# Mutating a minibinder against excinuclease ABC subunit C

The starting design was a 64-residue minibinder with three helices and no reliably predicted placement on its target. That target was excinuclease ABC subunit C from Rhodohalobacter, possibly a single domain of it.

Target sequence: MKYYLYILQSKVKETYYVGMSNDPDRRLHFHNTDNRKAHTSRYRPWKIAYSHPLESKKEAIAAESKVKSWKSKKMIRLLIEDVINIEDYL

Starting design: MDKKLLKILKKIIDYFYQYVKKGSLEDFWKVAMNSIIDLNDDDYYIFRDIVDDLIYYYKKKLKQ

Predicted structure:
Amino acid sequence: MKYYLYILQSKVKETYYVGMSNDPDRRLHFHNTDNRKAHTSRYRPWKIAYSHPLESKKEAIAAESKVKSWKSKKMIRLLIEDVINIEDYL
Amino acid sequence: MDKKLLKILKKIIDYFYQYVKKGSLEDFWKVAMNSIIDLNDDDYYIFRDIVDDLIYYYKKKLKQ
């Protein structure tokens, strides 16, 4: 089973959601449609801007933690544009 | 009631309480994720979303 580091980009504001999943499309659908008070509901709709396969759930969580630690929209844009590779930072 | 899930929820709430006193969101996130990493995917994402909402609450209400 593959796990992915994925990044959602809001279609209404330059803001990003960073996560990991074995099925990023399922998570995208959840974030666009869930009726609960999710922190992501304010900036719907979302699209998948980035998806990178990793070999384990633990590795995907580590990648997510790394990207979140940057606290930088610029670094996220560089990932999305394939200018940098997440594996160089793991 | 699923005793495993209730026990995990109690741990997450306890971690939140402990780490909000210390002001460390990163430490809270790490320990909370370690508690849920081995759940099946459906349960994992439910608890992950709870953790994300607690962090949002902390930033909005309790300040850093």
């Amino acid at each position: 089973m593959k796990y992915y580091l994925y990044i959602l980009q809001s279609k209404v504001k330059e803001t990003y959601y960073v996560g990991m999943s074995n099925d990023p499309d399922r998570r995208l659908h959840f974030h666009n449609t869930d009726n609960r008070k999710a922190h992501t509901s304010r900036y719907r709709p979302w699209k998948i801007a980035y998806s990178h396969p990793l070999e384990s759930k633990k590795e995907a969580i580590a990648a997510e933690s790394k990207v979140k630690s940057w606290k930088s929209k610029k670094m996220i844009r560089l990932l999305i544009e394939d200018v940098i590779n997440i594996e160089d930072y793991l | 009631m699923d005793k495993k899930l209730l026990k995990i929820l109690k741990k997450i709430i306890d971690y939140f309480y402990q780490y909000v006193k210390k002001g460390s969101l990163e430490d809270f996130w790490k320990v909370a994720m370690n508690s849920i990493i081995d759940l099946n995917d459906d349960d994992y994402y439910i608890f992950r979303d709870i953790v994300d909402d607690l962090i949002y609450y902390y930033k909005k209400k309790l300040k850093q």

All structures and effects on binding were computed rather than measured, and reflect how a structure prediction model judged the interface. Every mutation was in the binder, and each variant was compared with its parent, the best design up to that point.

## 1. K11->E

K11->E, in helix 1, scored about level with the starting design. It reversed a charge, but neither version had a dependable placement from which to read contacts. The parent was unchanged.

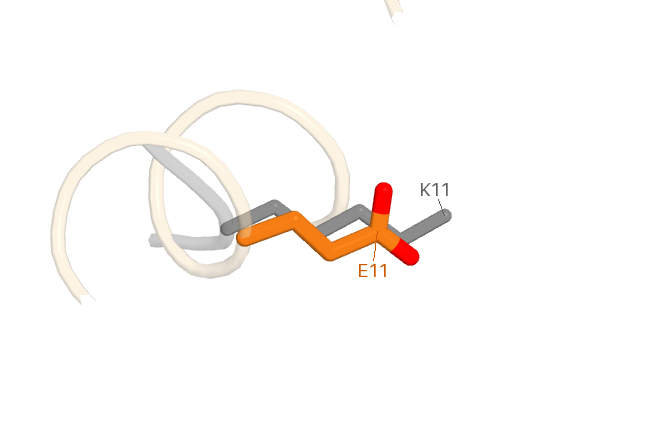
K11->E, with the old side chain gray and the new one orange; target residues, blue in these close-ups, are too distant to appear here. The close-ups each come from a single predicted structure, whose polar contacts are dashed; only those that persist from model to model count as bonds in the text.

## 2. K4->D

K4->D was predicted to be harmless and was not kept. This charge reversal in helix 1 also left the binder's position uncertain.

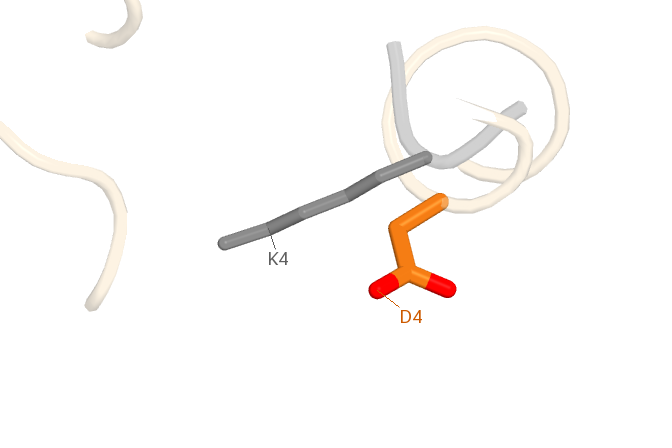
K4->D, with no target residue near enough to draw.

## 3. Y45->S

Y45->S, in helix 3, had a neutral predicted effect and was dropped. With the placement unresolved before and after, losing the ring said little about its value in a formed interface.

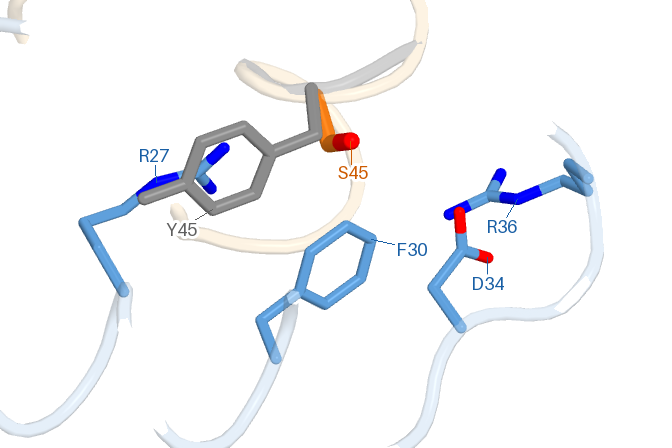
Y45->S near target R27, F30, D34 and R36, with the old binder overlaid on the new pose.

## 4. W29->D + I36->E + D49->I

W29->D + I36->E + D49->I scored below the parent and was discarded. Helix 2 traded two hydrophobic side chains for acids, while helix 3 lost an acid. No trustworthy contacts were available to explain the decline.

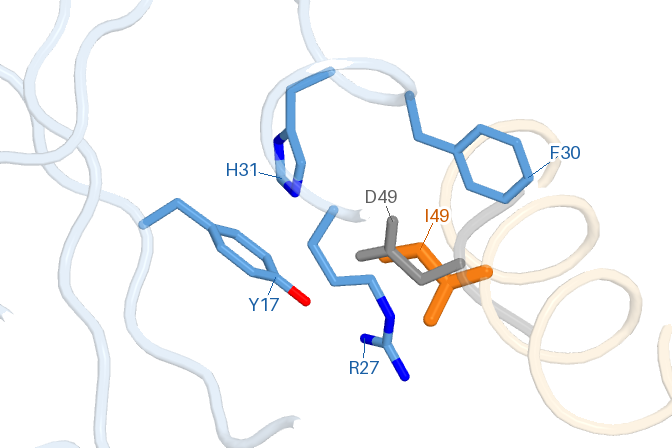
D49->I near target Y17, R27, F30 and H31, with the old binder overlaid on the new pose.

## 5. M33->L + I36->L + R48->S

With M33->L + I36->L + R48->S, the modelled interaction got much stronger, and this variant became the parent. The binder now had a defined position. In helix 2, L33 rested against target E64 and S65, while L36 made no lasting contact. In helix 3, S48 only grazed target E64 and K68.

Leucine may have fitted the target helix better than methionine, and removing arginine may have relieved crowding or repulsion near target K68. The three mutations came together, so none could be credited alone.

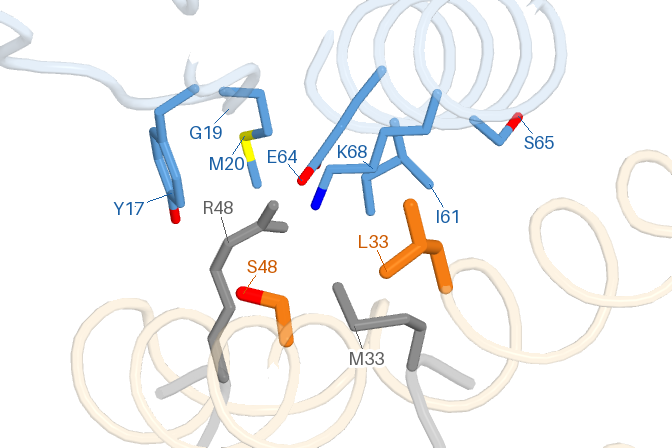
R48->S and M33->L among target Y17, M20, I61, E64, S65 and K68.

## 6. D41->A

D41->A, in helix 3, was predicted to be very damaging and was rejected. The aspartate had formed hydrogen bonds to target Y3 and N22 and a salt bridge with target K57. Alanine, with no polar side chain, kept none of these. New contacts from binder D49 to target K37 and from binder D52 to target Y17 apparently could not compensate.

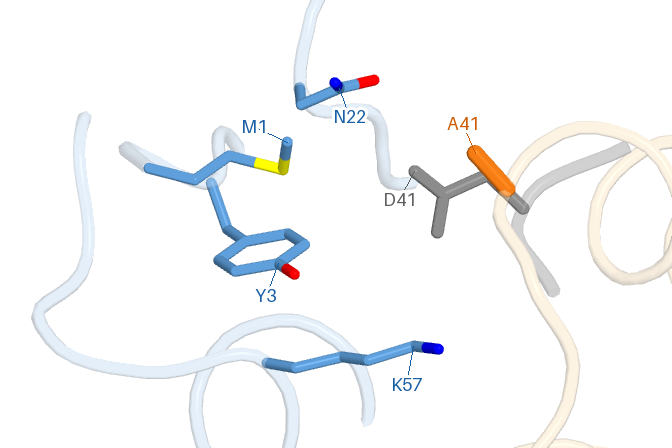
D41->A beside target M1, Y3, N22 and K57.

## 7. K60->Y

The predicted effect of K60->Y, late in helix 3, was strongly negative, so lysine stayed. Neither side chain consistently touched the target. Elsewhere, binder L25 left target S69 and K71, and binder E26 lost its salt bridge to target K66. The contacts gave no clear reason for so large a drop.

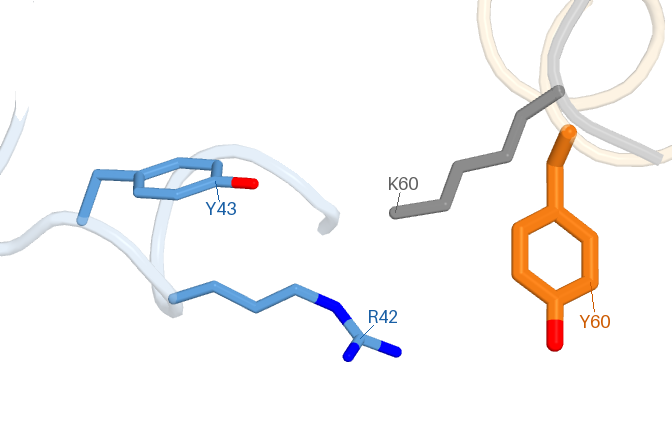
K60->Y with target R42 and Y43.

## 8. L25->H

L25->H, in helix 2, was predicted to be tolerated but was not adopted. Leucine had lain against target S69 and K71, whereas histidine found no stable partner. The salt bridge from binder E26 to target K66 also disappeared. These contacts therefore seemed dispensable, and their loss was unlikely to explain variant 7.

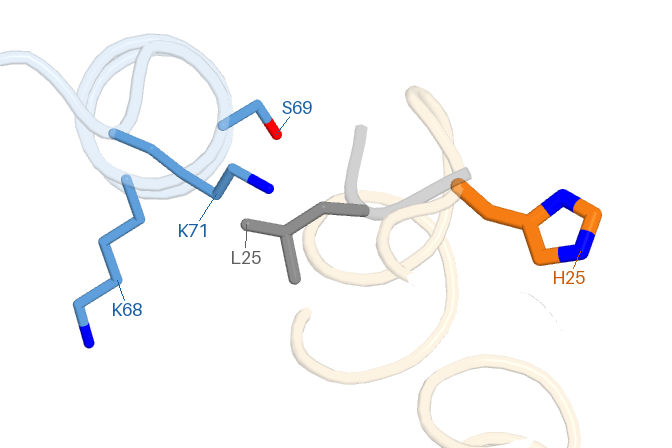
L25->H beside target K68, S69 and K71.

## 9. L33->I

L33->I scored far below the parent, which was retained. Leucine had fitted against target E64 and S65, but isoleucine merely brushed target I61, and several other contacts rearranged. The two side chains are equal in size, so shape probably mattered: isoleucine branches closer to the backbone and may not have reached the same surface.

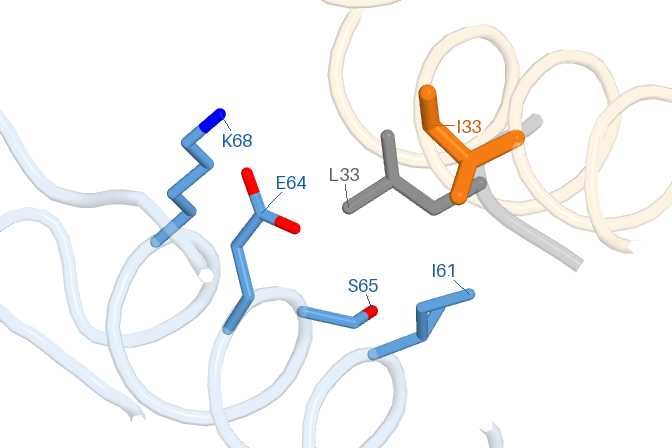
L33->I facing target I61, E64, S65 and K68.

## 10. L25->F

L25->F left the modelled interaction about as strong as before and was not kept. Like histidine, phenylalanine gave up the contacts with target S69 and K71, again suggesting that binder position 25 contributed little.

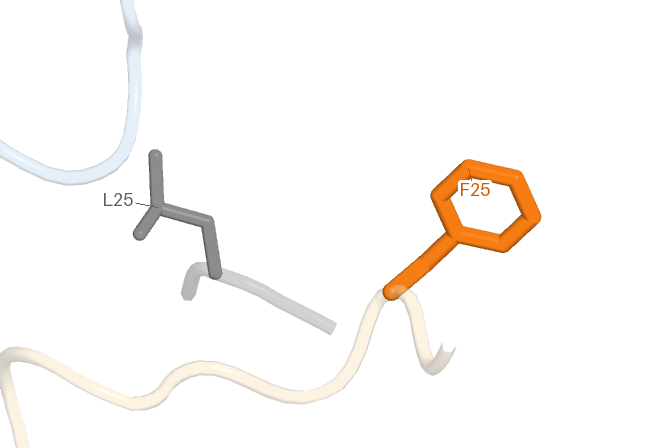
L25->F, with the old binder overlaid on the new pose and no target residue close enough to show.

## 11. Y44->L

Y44->L, in helix 3, was predicted to be very harmful and was rejected. Tyrosine had pressed against target M20 and I61 while hydrogen bonding to target E64. With leucine, the binder could no longer be placed reliably. Hydrophobic character alone seemed insufficient, though the roles of the ring and the hydroxyl were not separated.

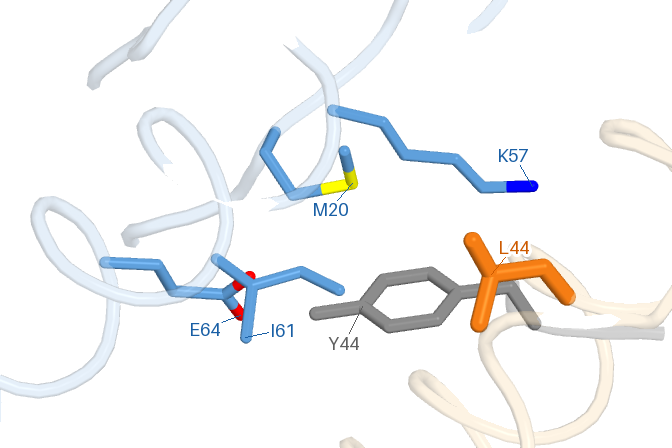
Y44->L among target M20, K57, I61 and E64.

## 12. L33->R + Y44->S + Y56->G

The modelled interaction got much weaker with L33->R + Y44->S + Y56->G, and the parent stood. The binder again lost its defined position. Gone were the L33 and Y44 side chains, along with the Y56 ring that had leaned on target H39. Variants 9 and 11 made the first two plausible causes, although glycine may also have loosened helix 3.

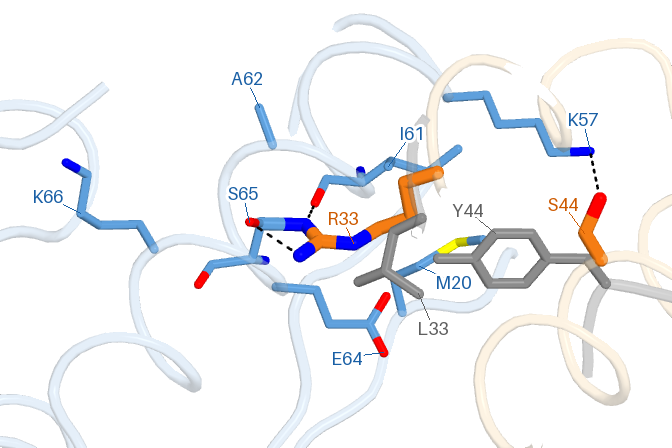
L33->R and Y44->S with target M20, K57, I61, E64 and S65.

## 13. D53->S

D53->S, in helix 3, scored much like the parent and was not carried forward. A hydrogen bond to target H39 gave way to a glancing contact, so that bond appeared to add little.

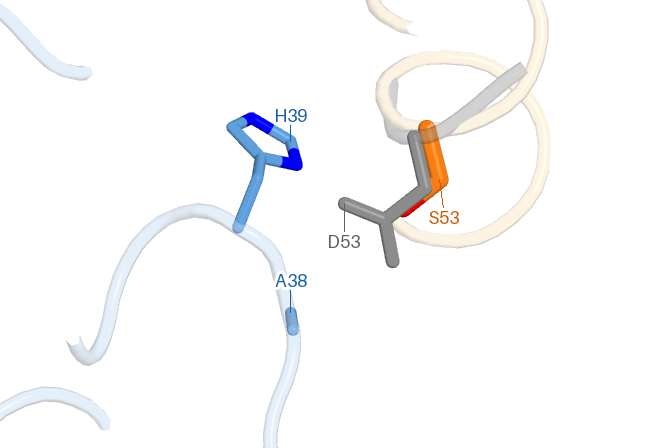
D53->S next to target A38 and H39.

## 14. E26->Q + W29->F + L33->I

E26->Q + W29->F + L33->I, all in helix 2, had a large negative predicted effect and was discarded. Neutral Q26 touched target S69 and K71 but lacked the salt bridge to target K66. F29 kept tryptophan's contacts with target S65 and K68, though not with target S69. I33 again only skimmed target I61. Since L33->I had been very damaging alone in the predictions, it could account for this result.

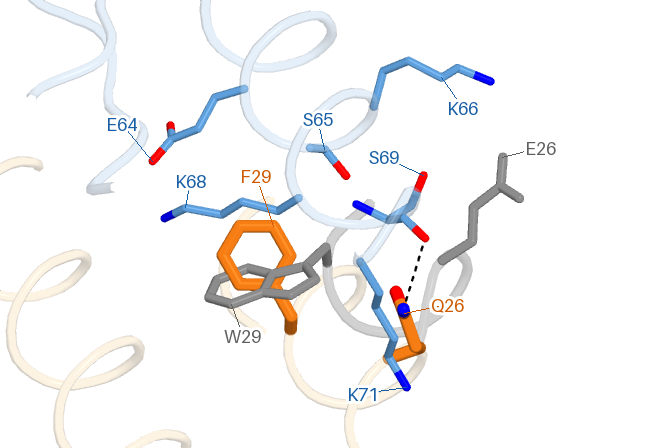
W29->F and E26->Q along target S65, K66, K68, S69 and K71.

## 15. K59->E

K59->E, in helix 3, was predicted to be advantageous, and the variant became the parent. The binder's lysine had sat near the similarly positive target K71, whereas glutamate lay against that residue and formed a salt bridge. Turning repulsion into attraction was the likely benefit, even though binder K63 now approached the same target lysine.

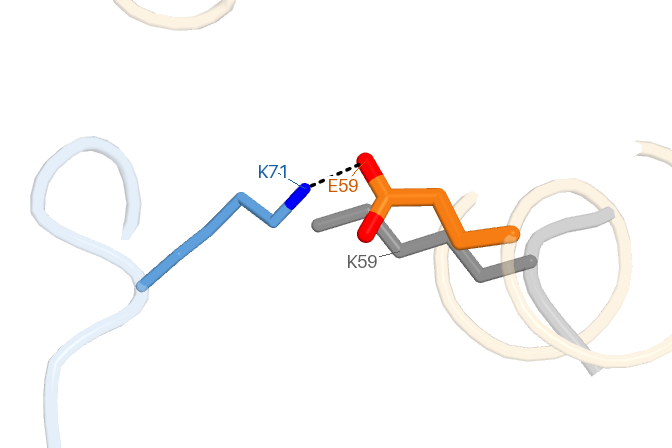
K59->E beside target K71.

## 16. W29->R

W29->R, in helix 2, scored above the parent and was carried forward. Tryptophan had covered target S65, K68 and S69. Arginine kept the first two contacts but brought a positive charge near target K68, so local chemistry did not readily explain the gain.

The binder also shifted. Its D41 gained hydrogen bonds to target S21 and the backbone of target N22, while its L25 contacts and the bridge from its E26 to target K66 were lost. The benefit may have come from this new seating.

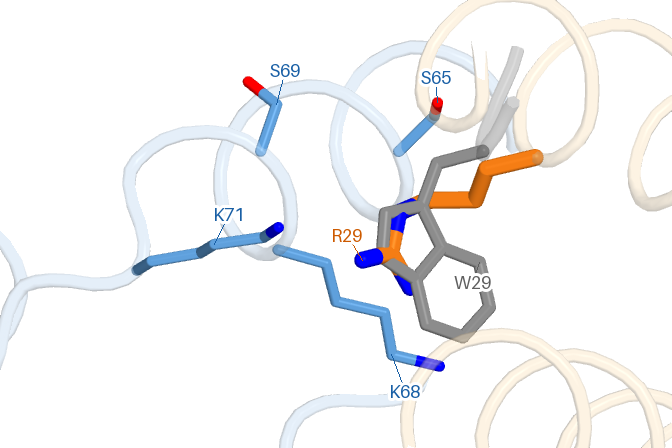
W29->R against target S65, K68, S69 and K71.

## 17. E26->I + D42->A + Y45->W

E26->I + D42->A + Y45->W was predicted to be highly damaging and was rejected. I26 still touched target S69 but lost glutamate's salt bridge to target K71. In helix 3, A42 lost the bridges to target R26 and R27. Y45 had nestled against target Y17, R27 and F30 and hydrogen bonded to target H31. The bulkier tryptophan instead met target S21, R26 and R27 and bonded to the backbone of target M20.

Lost charge pairing and the displaced ring were both plausible causes, and this variant could not distinguish them.

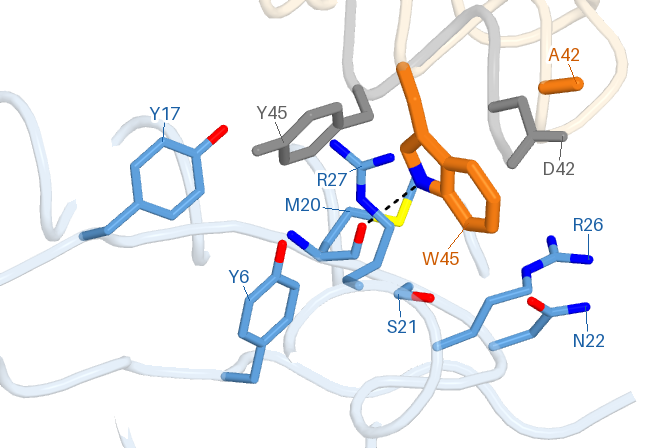
Y45->W and D42->A among target Y17, M20, S21, R26 and R27.

## The final design and what the target favors

Variant 16 was the best design, scoring far above the start with a confidently predicted interface. It carried W29->R + M33->L + I36->L + R48->S + K59->E.

Final design: MDKKLLKILKKIIDYFYQYVKKGSLEDFRKVALNSLIDLNDDDYYIFSDIVDDLIYYYEKKLKQ

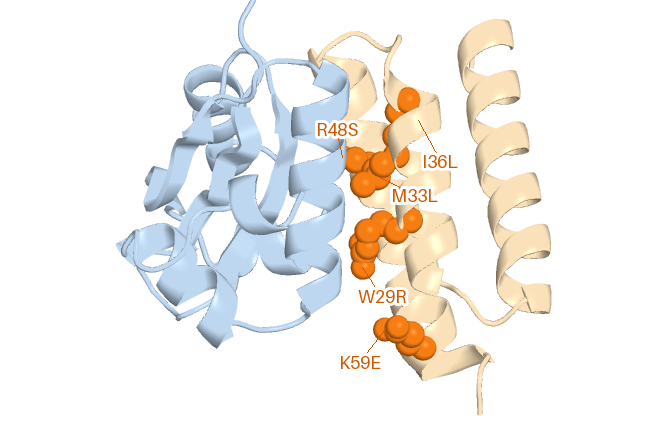
The final complex, with the target pale blue, the binder pale orange and side chains that differ from the start as orange spheres.

The predictions favored a binder that used helices 2 and 3 to present a few well-fitted hydrophobic and aromatic side chains. The clearest cases were leucine at 33, against target E64 and S65, and tyrosine at 44, covering target M20 and I61 while bonding to target E64. Binder I37 lay against target K57, K58 and I61, and binder Y45 met target Y17, F30 and H31, though neither was tested alone in the formed interface. At 29, arginine was preferred to tryptophan, perhaps through the shift in pose.

Around this center, the predictions favored acids facing the target's basic and polar residues. Single mutations supported binder D41, which ended up at target S21, N22 and R27, and binder E59, paired with target K71. Binder E26, D42, D49, D52 and D53 also formed salt bridges, with less evidence for their individual worth. Position 25 tolerated both substitutions tried.

The predictions argued against isoleucine at 33, leucine at 44, alanine at 41 and lysine at 59. They also disfavored tyrosine at 60, for reasons the contacts did not reveal.